# Redesigning a nanobody against an antibiotic biosynthesis monooxygenase

The target was an antibiotic biosynthesis monooxygenase from an Actinomycetes bacterium, and the binder was a 126-residue nanobody.

Target sequence: MIVISGRMRFDPAHRDHALAEIAPVVAATATEEGNVHYRYYADLEDPNVLLLFEEWRDDEALQAHFAQPYVLSFLEQLPTLGMVEASVHRYDVSTKSLMG

Starting nanobody: QVQLQESGGGLVQAGGSLRLSCAASERLFYVSAMGWFRQGPGKEREFAAAIEEEDGSTYYADSVKGRFTISRDNDKNTVYLQMNSLKPDDTAVYYCAALLGGSARHLRDPSAYRYWGQGTQVTVSS

A model of the two together, with the target as the first chain:
């Protein structure tokens, strides 16, 4: 299993436009066969900070995602959406267990 | 649109050195590695070198190991390929490329790379 954890800060003037462009990407990603989870979340203390959490079945599924034209198109658009800070990390996870 | 721009190619005599540079026109997101590939006359594009973004681990094709060194600057927006002890067989167009979200097993596979430069010609004369 692959987990992607992202933290992104958006310029307040662009935040609503960024959310509008993110929504169809979330919807399209949910239809990908190897996607387990893909959601953006607002930080509780700063609504201009978005957290991205992704789960992918395996590395092949994640690579298929980055091959999608709608994904590449979105990544090219990101600089125009007012994103001023970003950090994204990949975790290779051996085990996922339910605790709740 | 993200563009990768190579520079530093040219004509050099066998045994000489060149340093290639690759700069991104914009900030790149989801990049896990930067790679150099090359395509010689009448040949398919082949892996030369790669560097992982997280820890700076480097990887080389056997044909260039010990002669080429991949590196990046402190801001990590520019990647370099130092090419020493050049041979006529090193004559090729050299391409910089970015790997998105991949693992080390994809570093040598050109089909896994999503952003590519236009290439820079390196010609090694005998």
């Amino acid at each position: 299993m692959i987990v992607i954890s992202g933290r992104m800060r958006f310029d307040p003037a662009h935040r609503d436009h960024a959310l509008a462009e993110i929504a169809p990407v979330v919807a399209a990603t949910a239809t990908e066969e190897g996607n387990v989870h893909y959601r953006y979340y607002a930080d509780l203390e700063d609504p201009n900070v978005l957290l991205l959490f992704e789960e992918w079945r395996d590395d092949e599924a994640l690579q298929a995602h980055f091959a999608q034209p709608y994904v590449l198109s979105f990544l090219e658009q990101l600089p125009t959406l007012g994103m001023v800070e970003a950090s994204v990390h990949r975790y290779d996870v051996s085990t996922k267990s339910l605790m709740g | 649109q993200v563009q990768l721009q190579e520079s530093g190619g040219g004509l050099v005599q066998a045994g000489g050195s060149l340093r290639l540079s690759c700069a991104a026109s914009e900030r790149l997101f989801y990049v896990s590695a930067m790679g150099w590939f090359r395509q010689g006359p009448g040949k398919e594009r082949e892996f030369a070198a790669a560097i992982e973004e997280e820890d700076g681990s480097t990887y080389y094709a056997d044909s260039v190991k010990g002669r080429f060194t991949i590196s990046r600057d402190n801001d990590k927006n520019t990647v370099y390929l130092q090419m020493n002890s050049l041979k006529p067989d090193d004559t090729a167009v050299y391409y910089c490329a970015a790997l998105l979200g991949g693992s080390a097993r994809h570093l040598r596979d050109p089909s896994a790379y999503r952003y590519w430069g236009q290439g820079t010609q390196v010609t090694v004369s005998s």

All structures and binding outcomes described here were computed, not measured. Residues are numbered sequentially along each chain, without an antibody numbering scheme.

The site combined helices and strands. The nanobody's CDR1 loop lay against a hydrophobic patch that included target Leu75, Met83, Ala86 and Val88. Its CDR3 loop covered target Phe66, Ala67 and Leu72 and reached the polar Asp59, Gln63 and Arg90. Each mutant was made from, and compared with, the best design so far, called the template.

## G101M

Gly101 in CDR3 hydrogen-bonded through its backbone to target Gln63 and Arg90. With methionine there, computed binding was essentially unchanged, and the template stayed. Met101 kept the Arg90 bond and lay against target Phe66, Val88, His89 and Arg90. Its bond to Gln63 was lost, as was one from binder Tyr30 to target Glu54, so gains and losses may have cancelled.

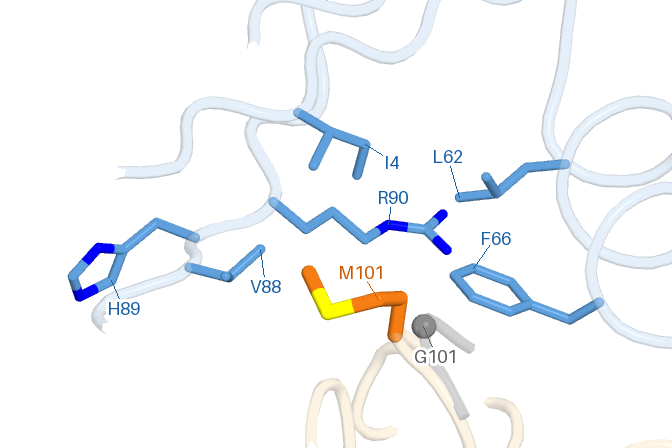
G101M near target Phe66, Val88, His89 and Arg90, with the old residue in gray, the new in orange and the target's residues in blue. Throughout, dashed lines are the polar contacts of just the one model drawn; only those that persist from model to model count as bonds in the text.

## D109N

Asp109 in CDR3 had no lasting contact with the target. The calculation showed no real preference for asparagine, which was not kept. Asn109 also stayed clear, suggesting that this charge mattered little, although binder Val2 now touched target Glu76.

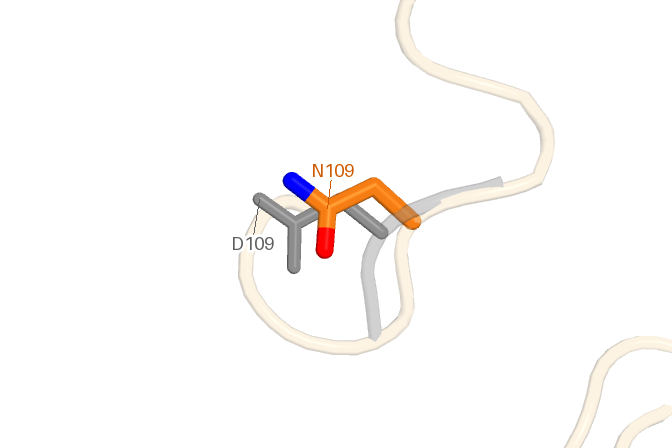
D109N, with no target residue near enough to draw.

## F29Y

Phe29 in CDR1 rested on target Met83 and Ala86. The tyrosine mutant was predicted to bind about equally well and was set aside. Tyr29 also reached target Leu78, but its hydroxyl found no hydrogen-bond partner on this nonpolar patch.

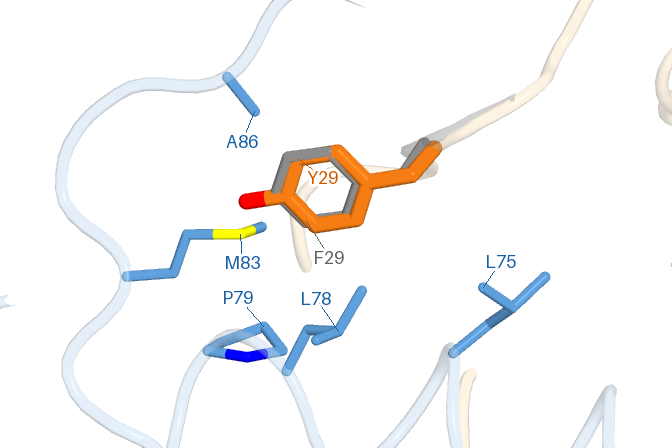
F29Y beside target Leu78, Met83 and Ala86.

## F29W/L100V/G101M/A112Y

This mutant changed Phe29, on target Met83 and Ala86, along with three CDR3 residues: Leu100 on Phe66, Gly101 bonded to Gln63 and Arg90, and Ala112, which grazed Gln63. Computed binding went up sharply, and all four mutations entered the template.

The nanobody shifted on the target. Trp29 spread across target Leu75, Leu78, Pro79, Met83 and Ala86 and hydrogen-bonded to the Leu75 backbone. Val100 touched Phe66 and Leu72, Met101 touched Phe66 and Val88, and Tyr112 lay against Gln63. Binder Tyr30 left target Glu54, Phe66 and Val88 and gained Glu76. Broader hydrophobic coverage plausibly helped, but no single mutation could be credited, and G101M alone had been neutral.

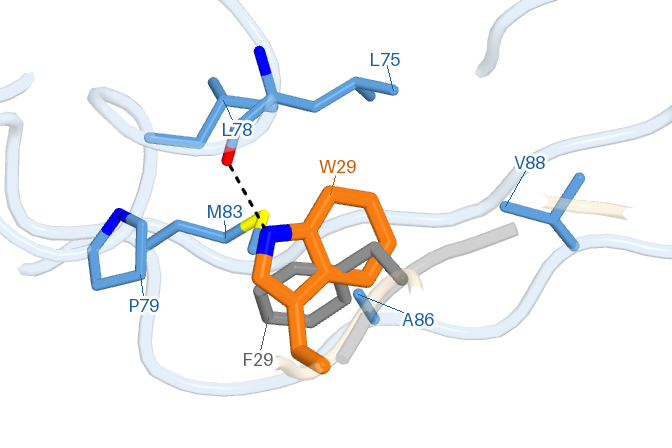
F29W among target Leu75, Leu78, Pro79, Met83 and Ala86.

## R114H

Arg114 in CDR3 lay along target Phe66, Ala67 and Leu72 and hydrogen-bonded to the Gln63 backbone. Histidine was predicted to weaken binding and was dropped. His114 retained only Phe66, though binder Tyr115 gained a hydrogen bond to target Glu76. The shorter side chain probably could not match arginine's combination of a long packing surface and a distant hydrogen-bond donor.

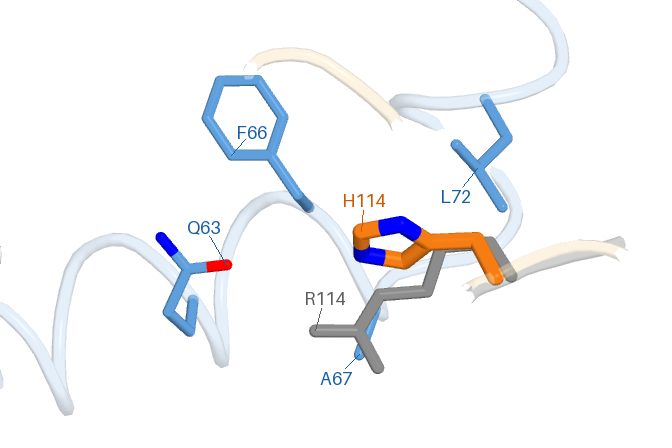
R114H near target Gln63, Phe66, Ala67 and Leu72.

## Y30F

Tyr30 in CDR1 leaned on target Leu75 and Glu76. Removing its hydroxyl gave a far poorer predicted binder, so the template stood. The nanobody moved, placing Phe30 against target Met8, Leu78, Met83, Ala86 and Val88, while Trp29 lost its bond to the Leu75 backbone. The penalty may have come from this rearrangement more than from the local chemistry.

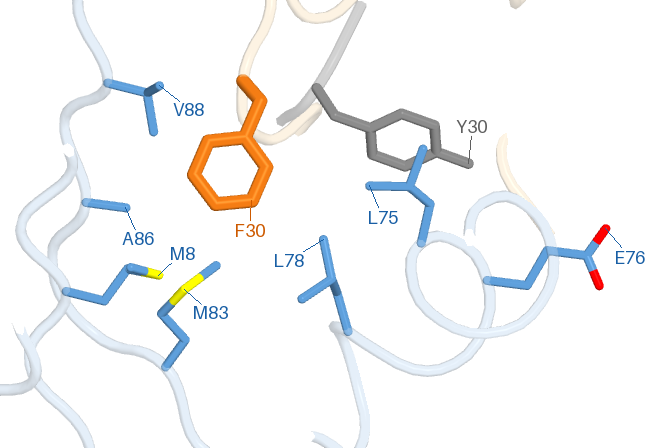
Y30F with target Met8, Leu75, Glu76, Leu78, Met83, Ala86 and Val88.

## Y115E

Tyr115 in CDR3 only brushed target Leu72. With glutamate, computed binding went down, and tyrosine was retained. Glu115 sat close to target Glu76, and binder Val100 lost contact with Phe66. Repulsion between the carboxylates may have added to the cost of losing tyrosine.

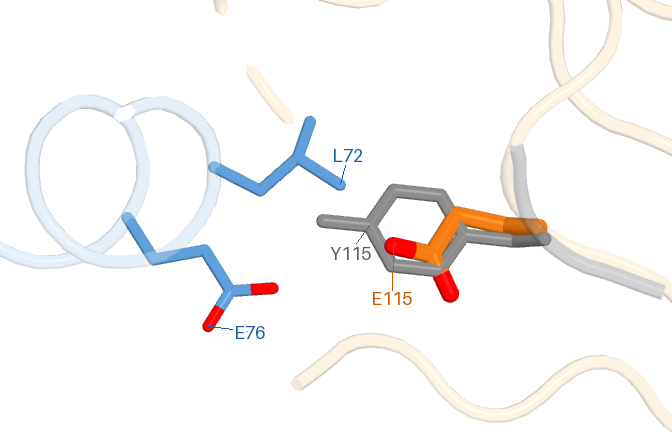
Y115E near target Leu72 and Glu76.

## L28T

Leu28 in CDR1 made no persistent contact with the target. Threonine was predicted to strengthen binding, and this mutant became the template. Thr28 made no steady contact either, and binder Val100 lost its touch on Phe66, so the contacts did not explain the gain. A β-branched residue might have influenced the loop's shape next to Trp29.

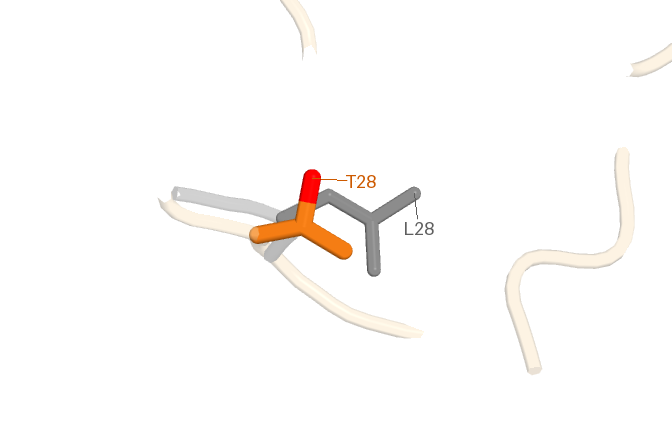
L28T, with no target residue within drawing range.

## Y115F

Here Tyr115, at the fringe of target Leu72, lost just its hydroxyl. The mutant was disfavored by the calculation and discarded. Phe115 brushed Leu72 much as before, and binder Met101 gained contact with Val88. Neither change explained the decline, although the hydroxyl's ability to reach target Glu76, seen in R114H, may have mattered.

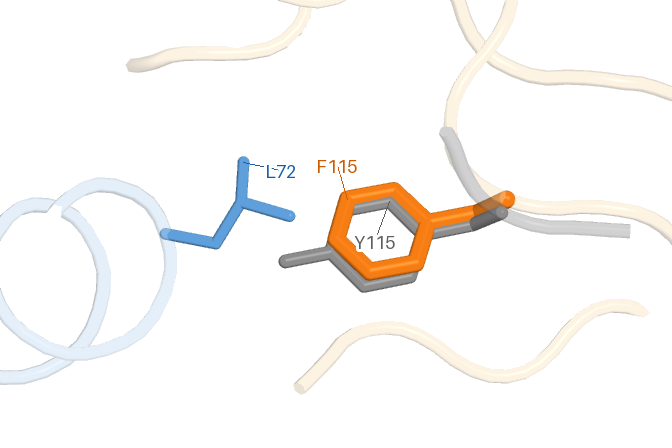
Y115F beside target Leu72.

## Y30L/Y112G/R114I/Y115L

This mutant replaced Tyr30 on target Leu75 and Glu76, Tyr112 on Gln63, Arg114 along the helical surface from Gln63 to Leu72, and Tyr115 near Leu72. It was predicted to bind far more weakly and was not kept. The nanobody could not be placed reliably, so no new contacts could be assigned. Removing three aromatic rings and an arginine together probably stripped away too much of the binding surface.

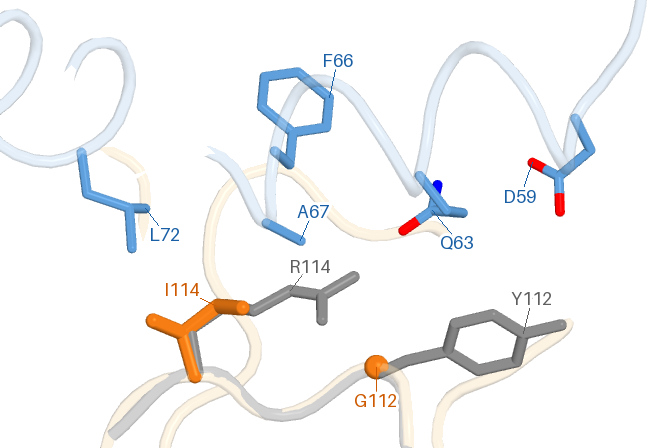
R114I and Y112G laid onto the template's pose, near target Gln63, Phe66, Ala67 and Leu72.

## H106L

His106 in CDR3 both packed against and hydrogen-bonded to target Asp59 and Gln63. Leucine sent computed binding steeply down, and histidine stayed. Leu106 touched only Gln63, and binder Arg105 lost contact with target Arg90. Although Val100 and Met101 gained hydrophobic contacts, this polar corner apparently needed hydrogen bonds that leucine's side chain could not supply.

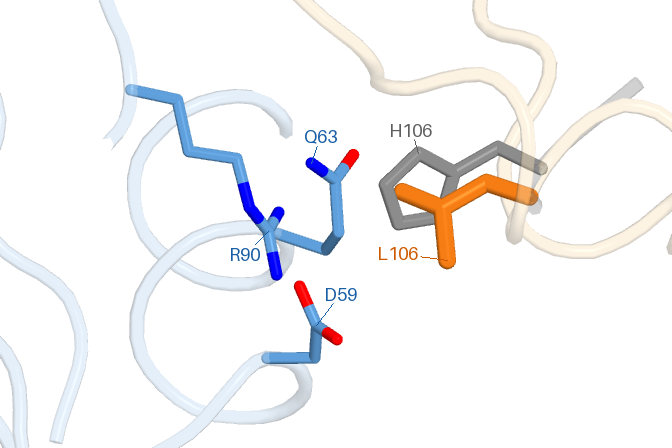
H106L near target Asp59, Gln63 and Arg90.

## Y115W

Tyr115, still in only slight contact with target Leu72, was enlarged to tryptophan. The result was a much poorer predicted binder, leaving the template unchanged. Trp115 did pack against Leu72, and binder Met101 reached Val88, so the contacts offered no clear cause. Like glutamate and phenylalanine, tryptophan perhaps lacked tyrosine's particular pairing of ring size and hydroxyl.

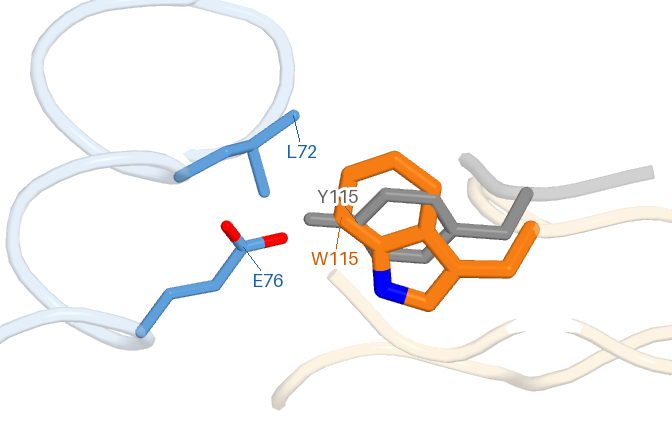
Y115W near target Leu72 and Glu76.

## Y112R

Tyr112 lay against target Gln63. The arginine mutant was predicted to bind more weakly and was not carried forward. Arg112 still touched Gln63 but formed no salt bridge with nearby target Asp59 or Glu60. A rigid, flat ring may have suited this surface better than a flexible, charged chain.

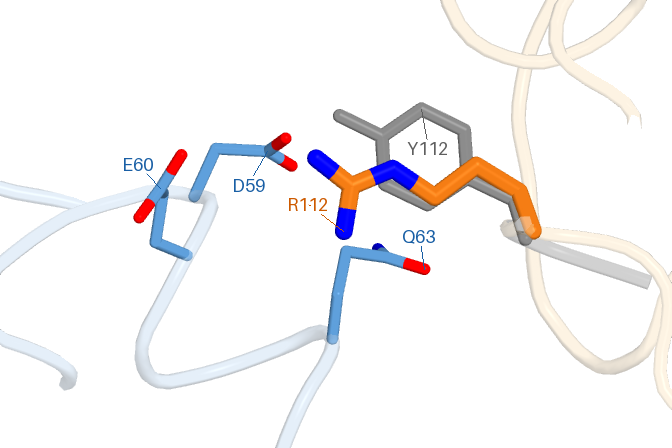
Y112R near target Asp59, Glu60 and Gln63.

## Y30F on the Thr28 template

Tyr30, resting on target Leu75 and Glu76, was again changed to phenylalanine. The calculation favored the mutant, which became the template. The pose held, Phe30 kept both of tyrosine's partners, and binder Val100 and Met101 gained contacts with Phe66 and Val88.

The hydroxyl had made no hydrogen bond to the target in this pose, so it was plausibly dispensable as long as the nanobody stayed put. Only L28T distinguished this mutant from the earlier Y30F, suggesting that a residue outside the interface could reverse a mutation's predicted effect.

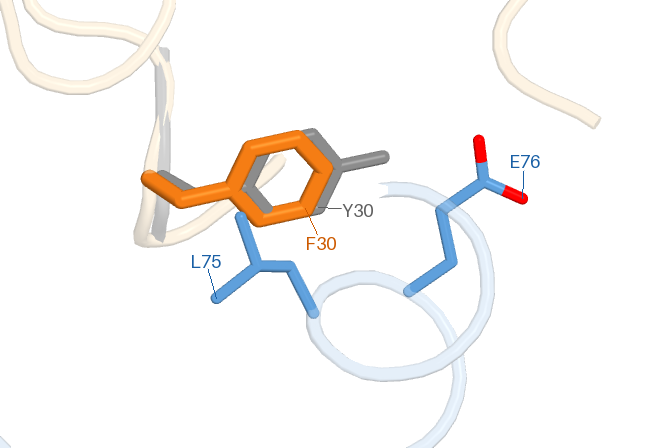
Y30F against target Leu75 and Glu76.

## W29F

Trp29 covered target Leu75, Leu78, Pro79, Met83 and Ala86 and bonded to the Leu75 backbone. Restoring phenylalanine was predicted to weaken binding greatly, so tryptophan remained. No dependable arrangement of the complex emerged. Phenylalanine is smaller and lacks the indole NH, and this single reversion suggested that the template relied on tryptophan as an anchor.

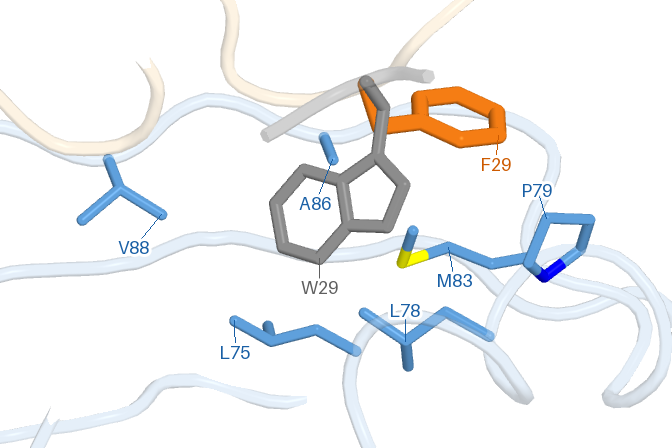
W29F with target Leu75, Leu78, Pro79, Met83 and Ala86.

## W29F/F30Y/Y112L/R114V

In CDR1, this mutant changed Trp29 on the hydrophobic patch and Phe30 on target Leu75 and Glu76. In CDR3, it changed Tyr112 and Arg114, both in contact with Gln63. It was strongly disfavored by the calculation and dropped.

The nanobody settled elsewhere, with Phe29 along target Met83 through Ala86, Tyr30 on Pro79, Leu112 on Phe66 and Ala67, and Val114 on Glu76. The hydrogen bonds from positions 29 and 114 disappeared. W29F alone had been very costly, so the other mutations' shares were unclear.

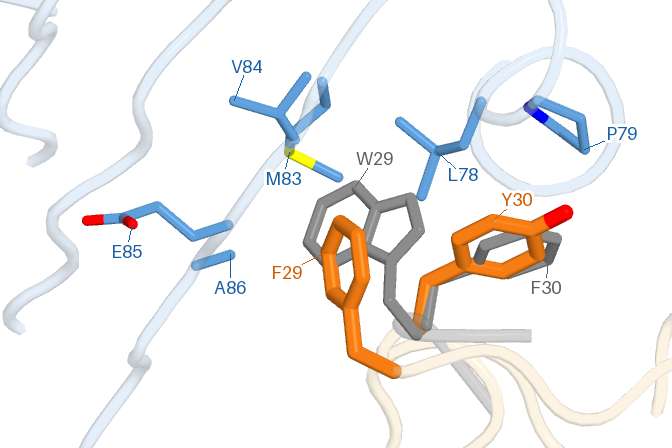
W29F and F30Y, with the template laid onto the mutant's pose, near target Pro79, Met83, Val84, Glu85 and Ala86.

## F30I

Phe30 spanned target Leu75 and Glu76. With isoleucine, computed binding went down a long way, and the template was kept. Ile30 reached only Leu75, and binder Val100 lost Phe66. Hydrophobicity alone seemed insufficient, probably because a short, branched side chain could not cover the same surface as a ring.

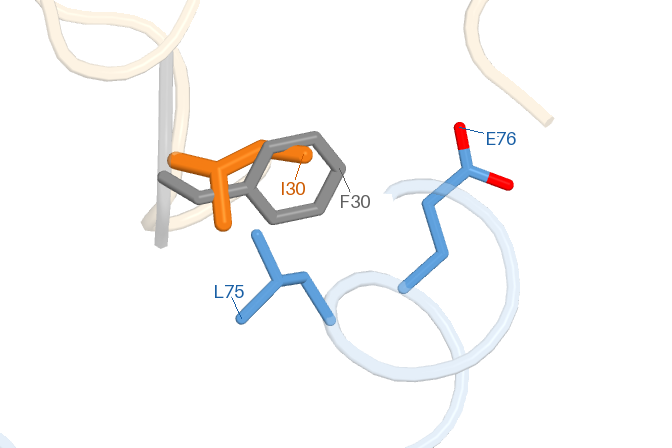
F30I beside target Leu75 and Glu76.

## W29E/F30K/V100T/R114Y

The residues replaced were Trp29 and Phe30 around target Leu75, Val100 on Phe66 and Leu72, and Arg114 along Gln63, Phe66, Ala67 and Leu72. This mutant was a far poorer predicted binder and was discarded. Its position on the target was too uncertain to interpret. Charged and polar groups were probably ill suited to the nonpolar surface, though their individual effects could not be separated.

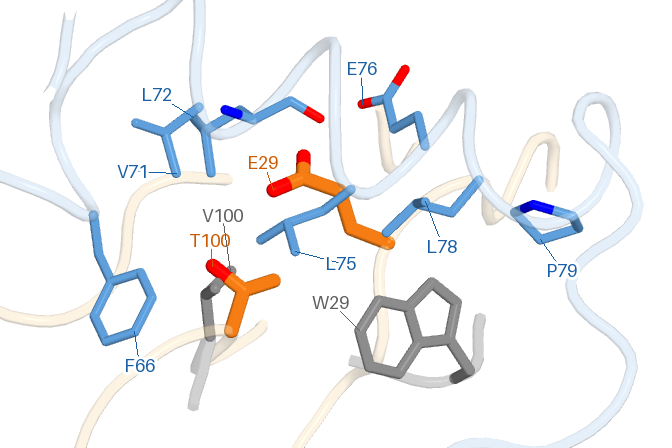
W29E and V100T laid onto the template's pose, near target Phe66, Leu72, Leu75, Leu78 and Pro79.

## W29K

Trp29, which filled the patch from target Leu75 to Ala86, was changed to lysine. The mutant was predicted to bind much more weakly and was not adopted. Lys29 only skimmed target Glu85 and Ala86, while binder Phe30 left Glu76 for Leu78 and Met83. Like phenylalanine, lysine presumably could not reproduce the indole's breadth and backbone hydrogen bond.

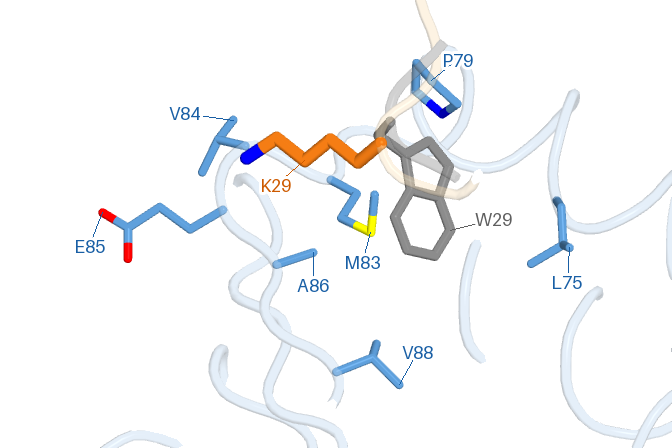
W29K near target Leu75, Met83, Glu85 and Ala86.

## The resulting design

The best design carried L28T/F29W/Y30F/L100V/G101M/A112Y. It was a far better predicted binder than the starting nanobody, and its interface was modelled with confidence.

Final nanobody: QVQLQESGGGLVQAGGSLRLSCAASERTWFVSAMGWFRQGPGKEREFAAAIEEEDGSTYYADSVKGRFTISRDNDKNTVYLQMNSLKPDDTAVYYCAALVMGSARHLRDPSYYRYWGQGTQVTVSS

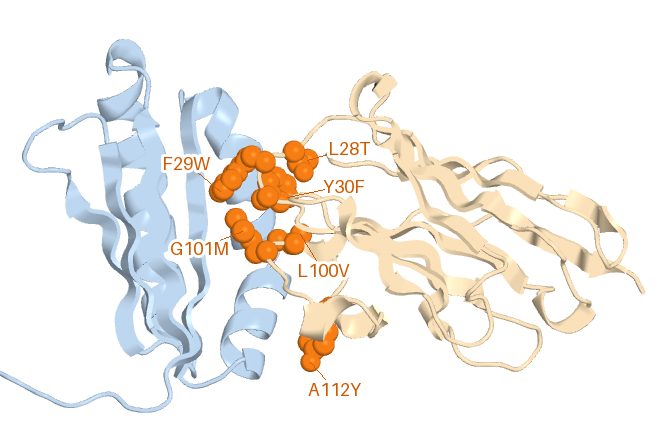
The whole final complex, with the target in pale blue, the nanobody in pale orange and the side chains that differ from the start as orange spheres.

## What this target wants from a binder

In CDR1, the predictions favored tryptophan at position 29, covering the hydrophobic patch and bonding to the target's Leu75 backbone. Position 30 was best served by an aromatic ring across target Leu75 and Glu76, with phenylalanine preferred only once Thr28 was present.

In CDR3, the favored design placed the nonpolar Val100 and Met101 around target Phe66, although their separate contributions remained unproven. The calculations preferred hydrogen-bonding His106 at target Asp59 and Gln63, aromatic Tyr112 on Gln63, and the long Arg114 across Phe66, Ala67 and Leu72. They also preferred Tyr115, which hydrogen-bonded to target Glu76 in the final model, over every replacement tried.

The predictions argued against smaller or charged residues in place of Trp29, a branched aliphatic residue at position 30, a nonpolar one at 106, a shorter one at 114, and an acid at 115 beside target Glu76. Extra contacts did not reliably raise computed binding, so the designs to favor were those that kept both loops' anchors in place.